Student: The target is the DNA-binding protein of prophage LambdaBa04, with this sequence: MNDRLNPRQASRFAFLLKQKRKERKLSQEKLAAKLGYSRYLIAQWEKEESVPNIYNVEDICTYFAFPADIILGSRA

The starting binder is this nanobody: EVQLVESGGGLVQPGGSLTLSCAASGFTISNNLMAWYRQAPGKKRELVAGISILGAKRYMDSVKGRFTISRDNAKNSVYLQMNSLRAEDTAVYYCAAVRPGGSPSEDDIAYWGQGTLVTVSS

This is the structural model for those sequences.
């Protein structure tokens, strides 16, 4: 089961993660604490230095209440 | 001292149901992606289901609609509800905790349980 994002998806994830975090006025540290993720991982995702998996996407989308299709694209 | 202890395995007829439980001790599962794997005799161990920190669930194709993974962080436990069991579901089932930042791949598993045997036979 390959569950890692491709580069286009990872860039969309990084952009939206940062945008949504800033809209709620959350530091990376505060967001990480609320989600149960490390601050280091949040920072790596936003810098596109680590490739998120589908579980990471689903959690972020659930927390910020937007559909995963915005990040993943159309699923044929 | 870290342990994952599975229970609930046993012998069941085709079409039957079992609930597997996985109790964690020595760490708190709330920050881990958790997974169930299974290994049938003579086969490679395979990922059955995974559950994210916030409860997103994914399943291998052959069990979708029949199995449900869940977690109860307050009880430090993970569950696998198995319905409509088939002979091909016969295997030893393992609970696994994924290291922080990892995927549910064997290279990223921090802790494995001992396994619980599920036998589906008429």
């Amino acid at each position: 089961m390959n569950d890692r994002l491709n580069p286009r998806q990872a860039s969309r994830f990084a952009f939206l993660l940062k945008q949504k975090r800033k809209e709620r006025k959350l530091s990376q540290e505060k967001l990480a604490a609320k989600l149960g993720y490390s601050r280091y991982l949040i920072a790596q995702w936003e810098k596109e230095e680590s490739v998120p998996n589908i579980y990471n996407v689903e959690d972020i989308c659930t927390y910020f209440a937007f559909p995963a299709d915005i990040i993943l694209g159309s699923r044929a | 001292e870290v342990q994952l202890v599975e229970s609930g395995g046993g012998l069941v007829q085709p079409g039957g149901s079992l609930t597997l439980s996985c109790a964690a001790s020595g760490f708190t599962i709330s920050n881990n992606l958790m997974a169930w794997y299974r290994q049938a005799p003579g086969k490679k161990r395979e990922l059955v289901a995974g559950i994210s920190i916030l409860g997103a669930k994914r399943y291998m194709d052959s069990v979708k609609g029949r199995f449900t993974i869940s977690r109860d962080n307050a009880k430090n436990s993970v569950y696998l509800q198995m319905n409509s069991l088939r002979a091909e579901d016969t295997a030893v089932y393992y609970c696994a905790a994924v290291r922080p930042g990892g995927s549910p791949s064997e290279d990223d598993i921090a802790y494995w349980g001992q396994g619980t045997l599920v036998t589906v036979s008429s």

Tutor: Every structure and every change in binding here is computed, not measured.

Student: Numbering each chain sequentially, how does the binder substitution R58M affect recognition of the target?

Tutor: Predicted recognition suffers badly. In the parent, meaning the best design so far, Arg58 of CDR2 lies against the target's Ile54 and Tyr55. With methionine, the binder cannot be placed reliably. Methionine is also long and flexible, so arginine's charged tip or extra reach may matter.

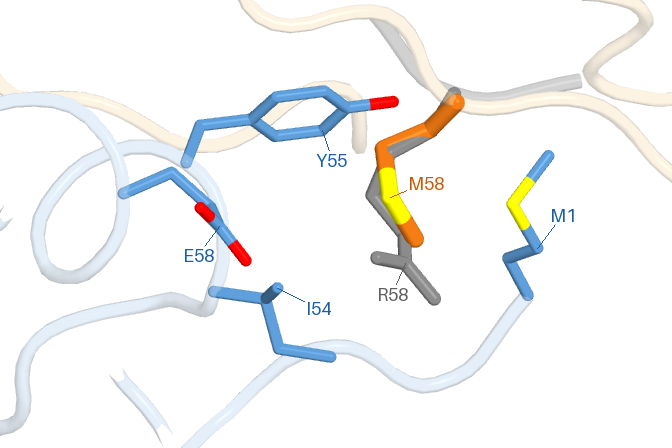
R58M, with the old side chain in gray, the new one in orange, and target residues Met1, Ile54, Tyr55 and Glu58 in blue. Here and below, any dashes link polar atoms that lie close in one sampled model; the text goes by what most predictions agree on, which may be fewer bonds.

Student: Would you tag the R58V variant as better, worse or a tie?

Tutor: Worse, by a wide predicted margin, and again without a dependable pose. Short, branched valine probably cannot reach the target's Ile54 and Tyr55 as arginine does. Neither hydrophobic replacement serves, so Arg58 stays.

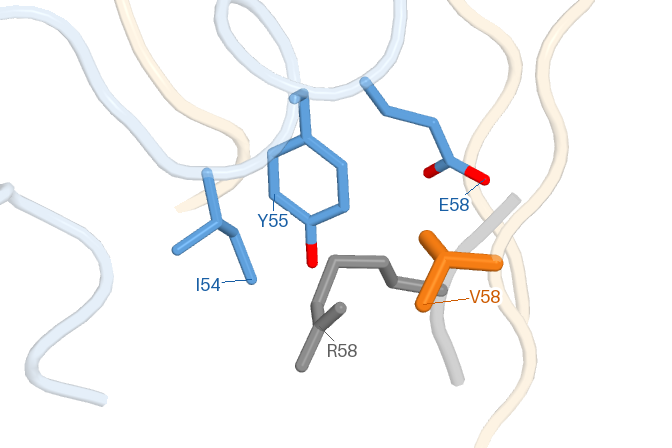
R58V beside the target's Ile54, Tyr55 and Glu58.

Student: Does L54Y hurt binding?

Tutor: Yes, it is predicted to hurt. Leu54 in CDR2 rests on the target's Asp59 and hydrogen-bonds to it through the backbone. Tyrosine keeps both interactions and also reaches the target's Leu35, Thr62 and Tyr63. However, the binder's Ser103 loses its hydrogen bonds to target Arg4 and Asn53. Accommodating the ring may cost more elsewhere than it gains locally.

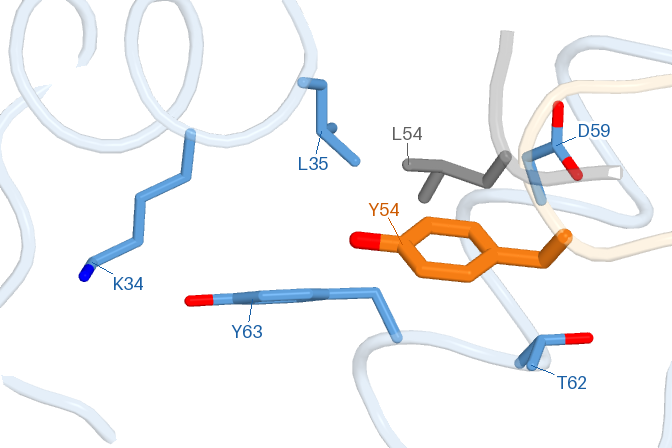
L54Y with the target's Leu35, Asp59, Thr62 and Tyr63.

Student: Does the P104W variant bind more tightly than the parent?

Tutor: No, computed binding is far weaker. Pro104 in CDR3 sits against the target's Tyr55, while the tryptophan variant has no trustworthy placement. Proline both stiffens a loop and fits compactly against aromatic rings, and bulky tryptophan probably sacrifices both advantages.

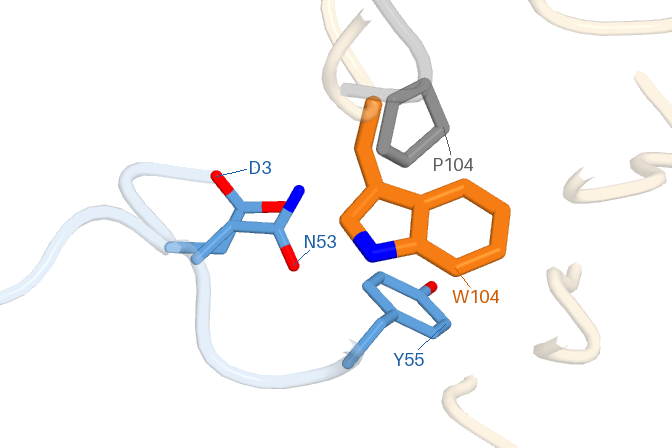
P104W laid onto the parent's pose, near the target's Asp3, Asn53 and Tyr55.

Student: Is G50L affinity-enhancing, affinity-reducing or neutral?

Tutor: Strongly affinity-reducing, in the prediction. Gly50 in CDR2 only grazes the target's Tyr55, and with leucine no convincing complex emerges. A light contact need not mean there is a cavity to fill: glycine's lack of a side chain may be what leaves room for the ring.

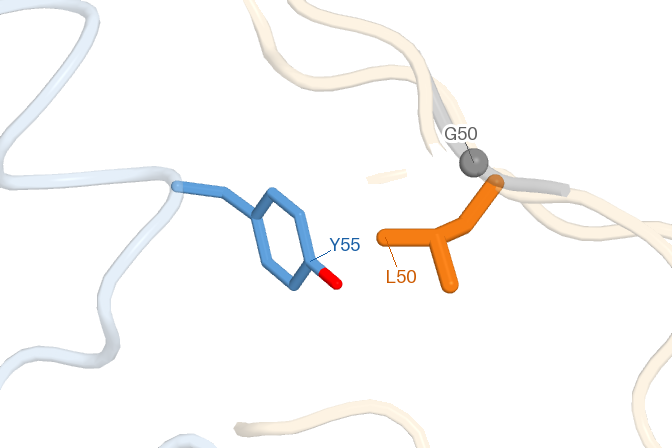
G50L next to the target's Tyr55.

Student: Could you help me understand what L54R does to recognition?

Tutor: Recognition is expected to suffer. The binder's Leu54 offers packing and a backbone hydrogen bond to target Asp59. Arginine might seem a natural partner for that acid, but the pose becomes too uncertain to support a salt bridge. Given the tyrosine result too, a moderately sized aliphatic side chain seems to suit this spot.

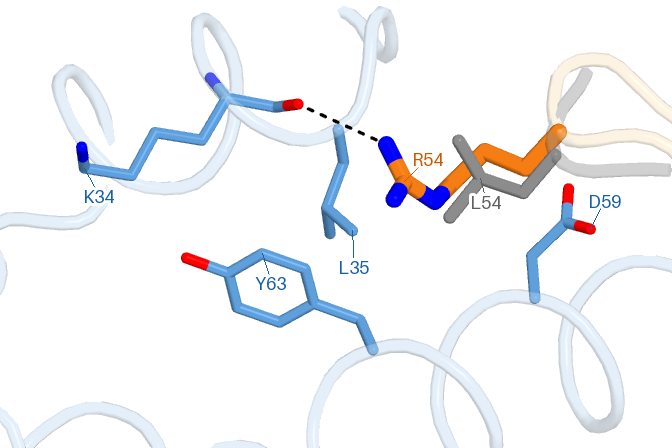
L54R among the target's Lys34, Leu35, Asp59 and Tyr63.

Student: Is A56K better, worse or a tie?

Tutor: Much worse, as modelled. Ala56 in CDR2 touches the target's Glu58. Lysine would complement that charge, yet the variant finds no reliable binding position. The close approach allowed by a methyl group may be worth more than a possible ion pair.

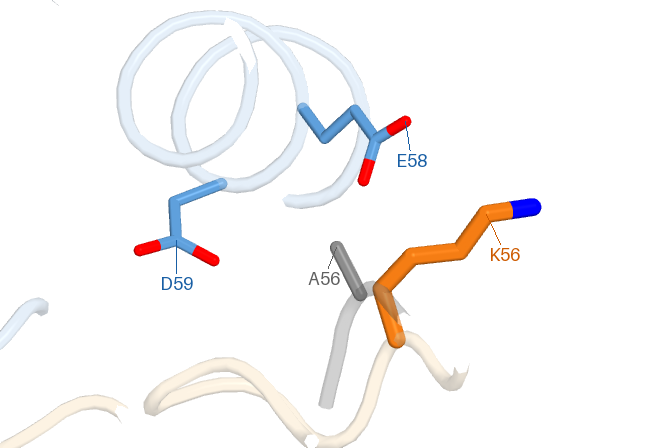
A56K near the target's Glu58 and Asp59.

Student: Does L33I harm binding?

Tutor: No, it is predicted to help, and this variant becomes the parent. Leucine and isoleucine at this CDR1 position both lean on the target's Tyr55. Meanwhile, the binder's Ser103 trades hydrogen bonds to target Arg4 and Asn53 for packing against Asn53. Isoleucine branches closer to the backbone and may support the ring more firmly, though the contacts alone do not explain the gain.

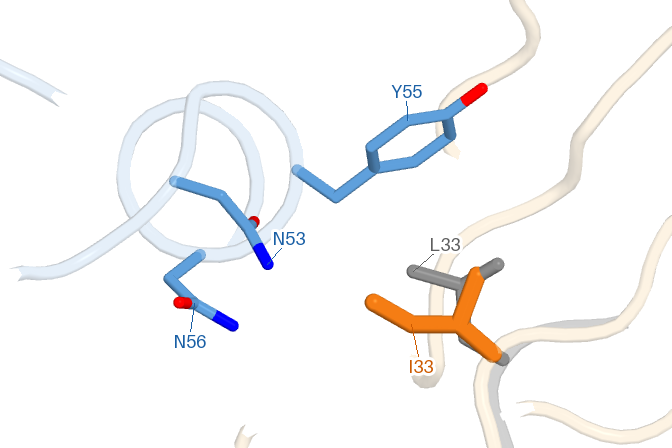
L33I with the target's Asn53, Tyr55 and Asn56.

Student: Does I53W bind more tightly than this new parent?

Tutor: No, predicted binding is much weaker. Ile53 in CDR2 nestles against the target's Gly36 and Tyr37, and its backbone hydrogen-bonds to target Asp59. With tryptophan, the arrangement of the complex is uncertain. The large indole probably cannot fit where the loop approaches so closely.

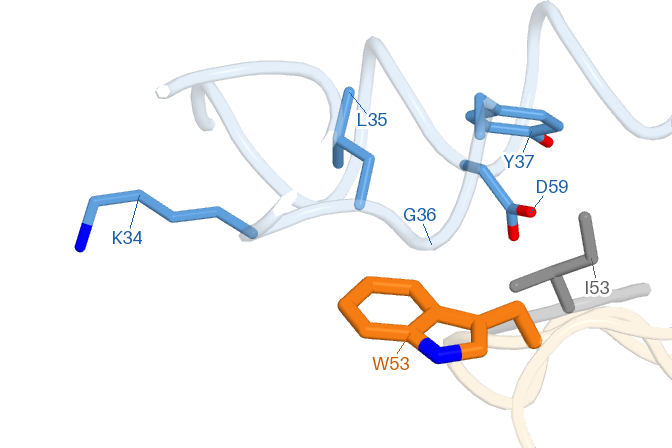
I53W beside the target's Leu35, Gly36, Tyr37 and Asp59.

Student: How would you classify the effect of S52Y on affinity?

Tutor: Sharply affinity-reducing, by computation. Ser52 in CDR2 contacts the target's Tyr55 and hydrogen-bonds to its Asp59, whereas the variant yields no credible pose. Tyrosine also has a hydroxyl, but carries it much farther out, so it likely misses the acid while crowding its neighbours.

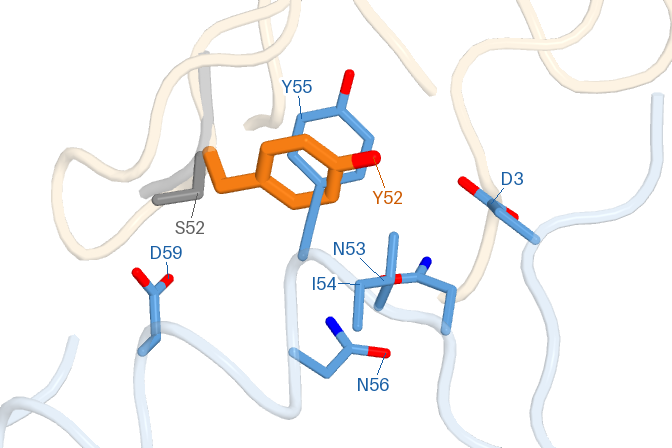
S52Y laid onto the parent's pose, with target residues including Tyr55, Asn56 and Asp59.

Student: I wonder how S103R affects recognition.

Tutor: Modelled recognition suffers. In the current parent, Ser103 of CDR3 hydrogen-bonds to the target's Asp3 and touches its Asn53. Arginine packs against both and forms a salt bridge with Asp3. It also brings positive charge close to target Arg4, which loses its salt bridge to the binder's Asp108. Those costs appear to outweigh the new pairing.

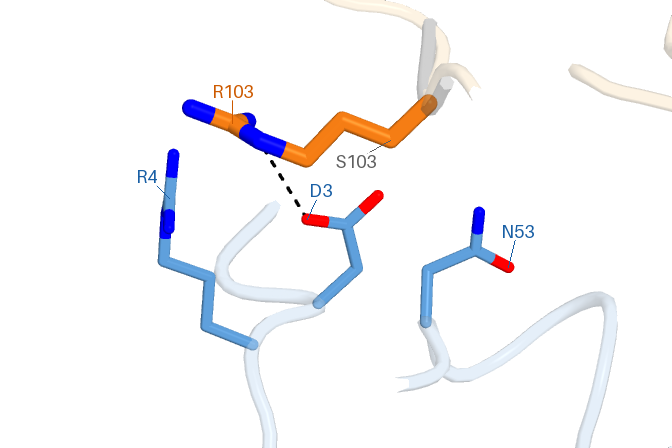
S103R near the target's Asp3, Arg4 and Asn53.

Student: Which tag fits G101A: better, worse or tie?

Tutor: Better, according to the prediction, so it joins L33I in the parent. Gly101 in CDR3 only brushes the target's Arg4 and Leu41. Alanine settles against Leu41 and makes a backbone hydrogen bond to Arg4. Along the binder loop, Ser105 gains a hydrogen bond to target Asp3, and Glu106 gains packing and a salt bridge with Arg4, although Ser103 stops resting on target Asn53. The methyl group plausibly adds hydrophobic contact while steadying a flexible loop.

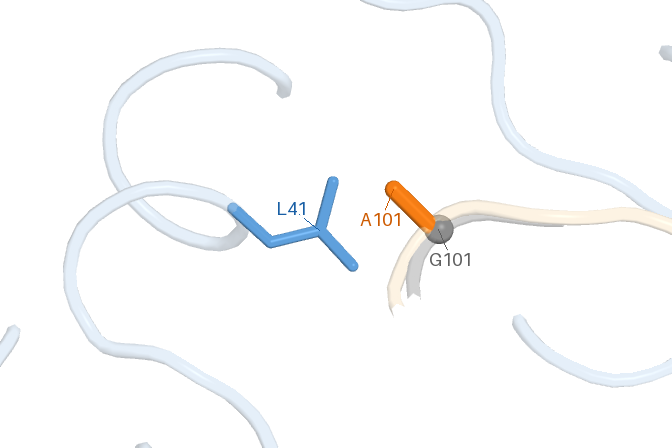
G101A next to the target's Leu41.

Student: Does V98Q hurt binding?

Tutor: Yes, the computed loss is large. Val98 in CDR3 has no consistent contact with the target, and glutamine only skims target Asn53. Yet the binder shifts, losing the backbone hydrogen bonds from its Ala101 to target Arg4 and from its Gly102 to Asn53. Its Pro104 also leaves target Tyr55. Valine probably helps shape the loop from behind.

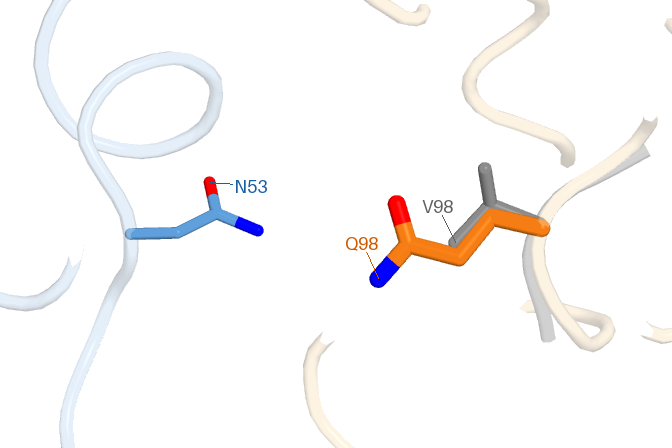
V98Q with the target's Asn53.

Student: Is the S103E variant a tighter binder than the parent?

Tutor: No, it is expected to bind far more weakly. The hydrogen bond from binder Ser103 to target Asp3 gives way to two neighbouring negative charges. Glutamate does touch the target's Arg4 and Asn53, but the binder loses Ala101's bond to Arg4, Ser105's bond to Asp3 and Glu106's packing against Arg4. With an acid and a base adjacent on the target, either charge here seems to meet repulsion.

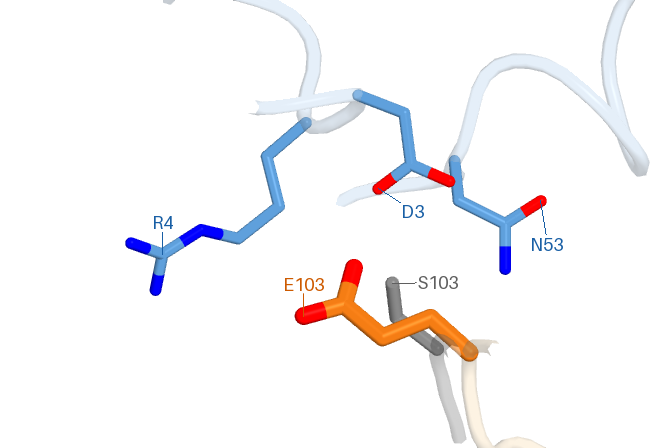
S103E near the target's Asp3, Arg4 and Asn53.

Student: Would you call I53Y affinity-enhancing, affinity-reducing or neutral?

Tutor: Affinity-reducing, with a large predicted drop. Like the binder's Ile53, tyrosine lies against target Gly36 and Tyr37 and keeps the backbone hydrogen bond to Asp59, so the contacts do not account for the result. Since tryptophan also fares badly, the site may be poorly shaped for aromatic rings.

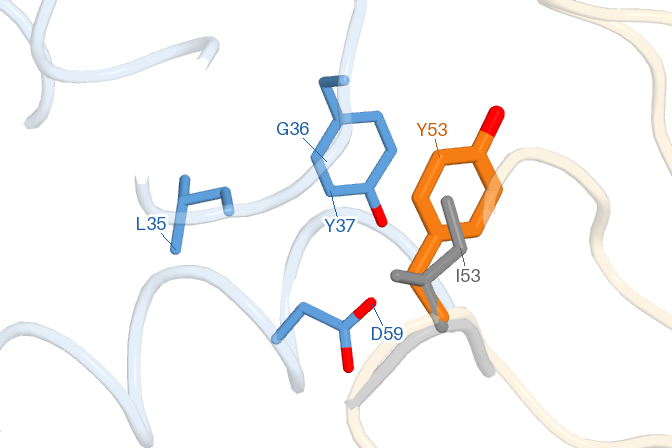
I53Y beside the target's Leu35, Gly36, Tyr37 and Asp59.

Student: What happens to recognition with I33P?

Tutor: It suffers greatly in the prediction. Proline still meets the target's Tyr55, as isoleucine does, but the binder moves. Its Arg58 gains a salt bridge to target Glu58, its Val98 reaches Tyr55, and its Arg99 backbone bonds to target Asn53. In exchange, binder Asn31 and Ala101 lose their hydrogen bonds to target Gly36 and Arg4, respectively, and binder Ala56 parts from Glu58. Proline's constrained backbone may distort this part of CDR1, favoring a poorer fit.

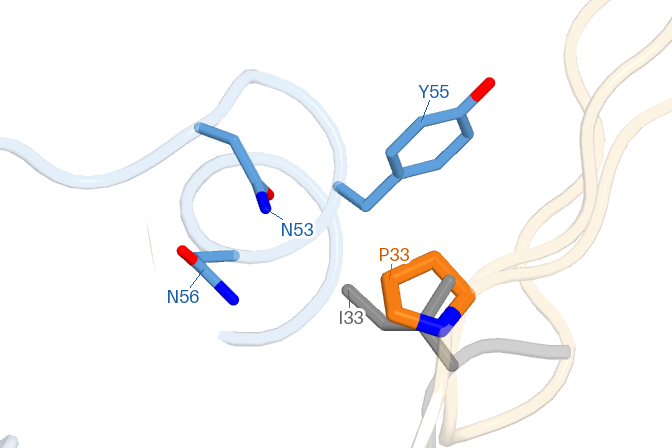
I33P with the target's Asn53, Tyr55 and Asn56.

Student: Better, worse or a tie for I33N?

Tutor: Far worse, as computed. The binder's Ile33 gives target Tyr55 a hydrophobic surface to rest on, and with asparagine there is no well-defined pose. A polar amide is probably a poor substitute, since burying it is costly without hydrogen-bond partners.

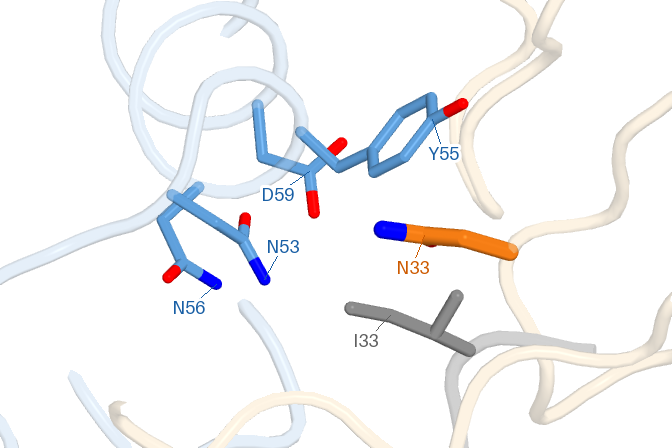
I33N among the target's Asn53, Tyr55, Asn56 and Asp59.

Student: Which design comes out best overall?

Tutor: L33I+G101A, which is predicted to bind far better than the starting nanobody and has a confidently modelled interface. Its sequence is: EVQLVESGGGLVQPGGSLTLSCAASGFTISNNIMAWYRQAPGKKRELVAGISILGAKRYMDSVKGRFTISRDNAKNSVYLQMNSLRAEDTAVYYCAAVRPAGSPSEDDIAYWGQGTLVTVSS

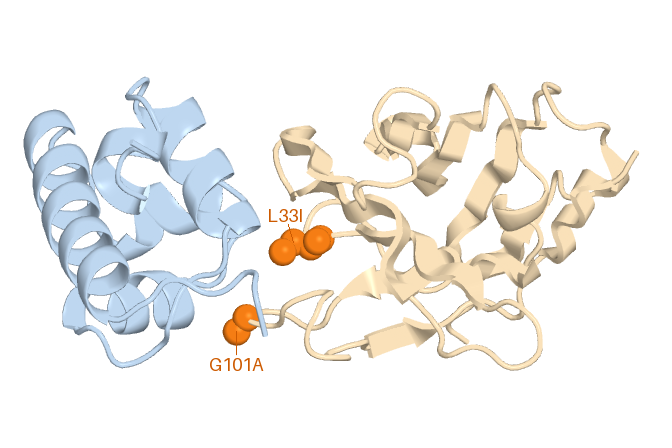
The whole final complex, with the target in pale blue, the binder in pale orange, and the L33I+G101A side chains as orange spheres.

Student: So what does this target want from a binder?

Tutor: The predictions favor a close fit around the target's Tyr55, supplied by the binder's Ile33, Ser52, Arg58 and Pro104. That means a branched hydrophobic residue at 33, preferably isoleucine, a small hydrogen-bonding one at 52, arginine at 58 and compact proline at 104, with Gly50 apparently leaving room.

In CDR2, they favor aliphatic Ile53 and Leu54, whose backbones join Ser52 in bonding to target Asp59, and small Ala56 against target Glu58. Asn31 in CDR1 adds a hydrogen bond to the backbone of target Gly36.

In CDR3, they favor Ala101 against target Leu41, neutral Ser103 beside target Asp3, and Val98 as a likely loop support. Binder Gly102 and Ser105 hydrogen-bond to target Asn53 and Asp3, respectively, while binder Glu106 and Asp108 pair with target Arg4, though no variant tests those four positions.

On the binder, the predictions argue against extra bulk at 50, 52, 53, 54, 56 and 104, methionine or valine at 58, proline or asparagine at 33, glutamine at 98, and either charge at 103. They favor small refinements of shape over large or charged side chains that reach for new contacts.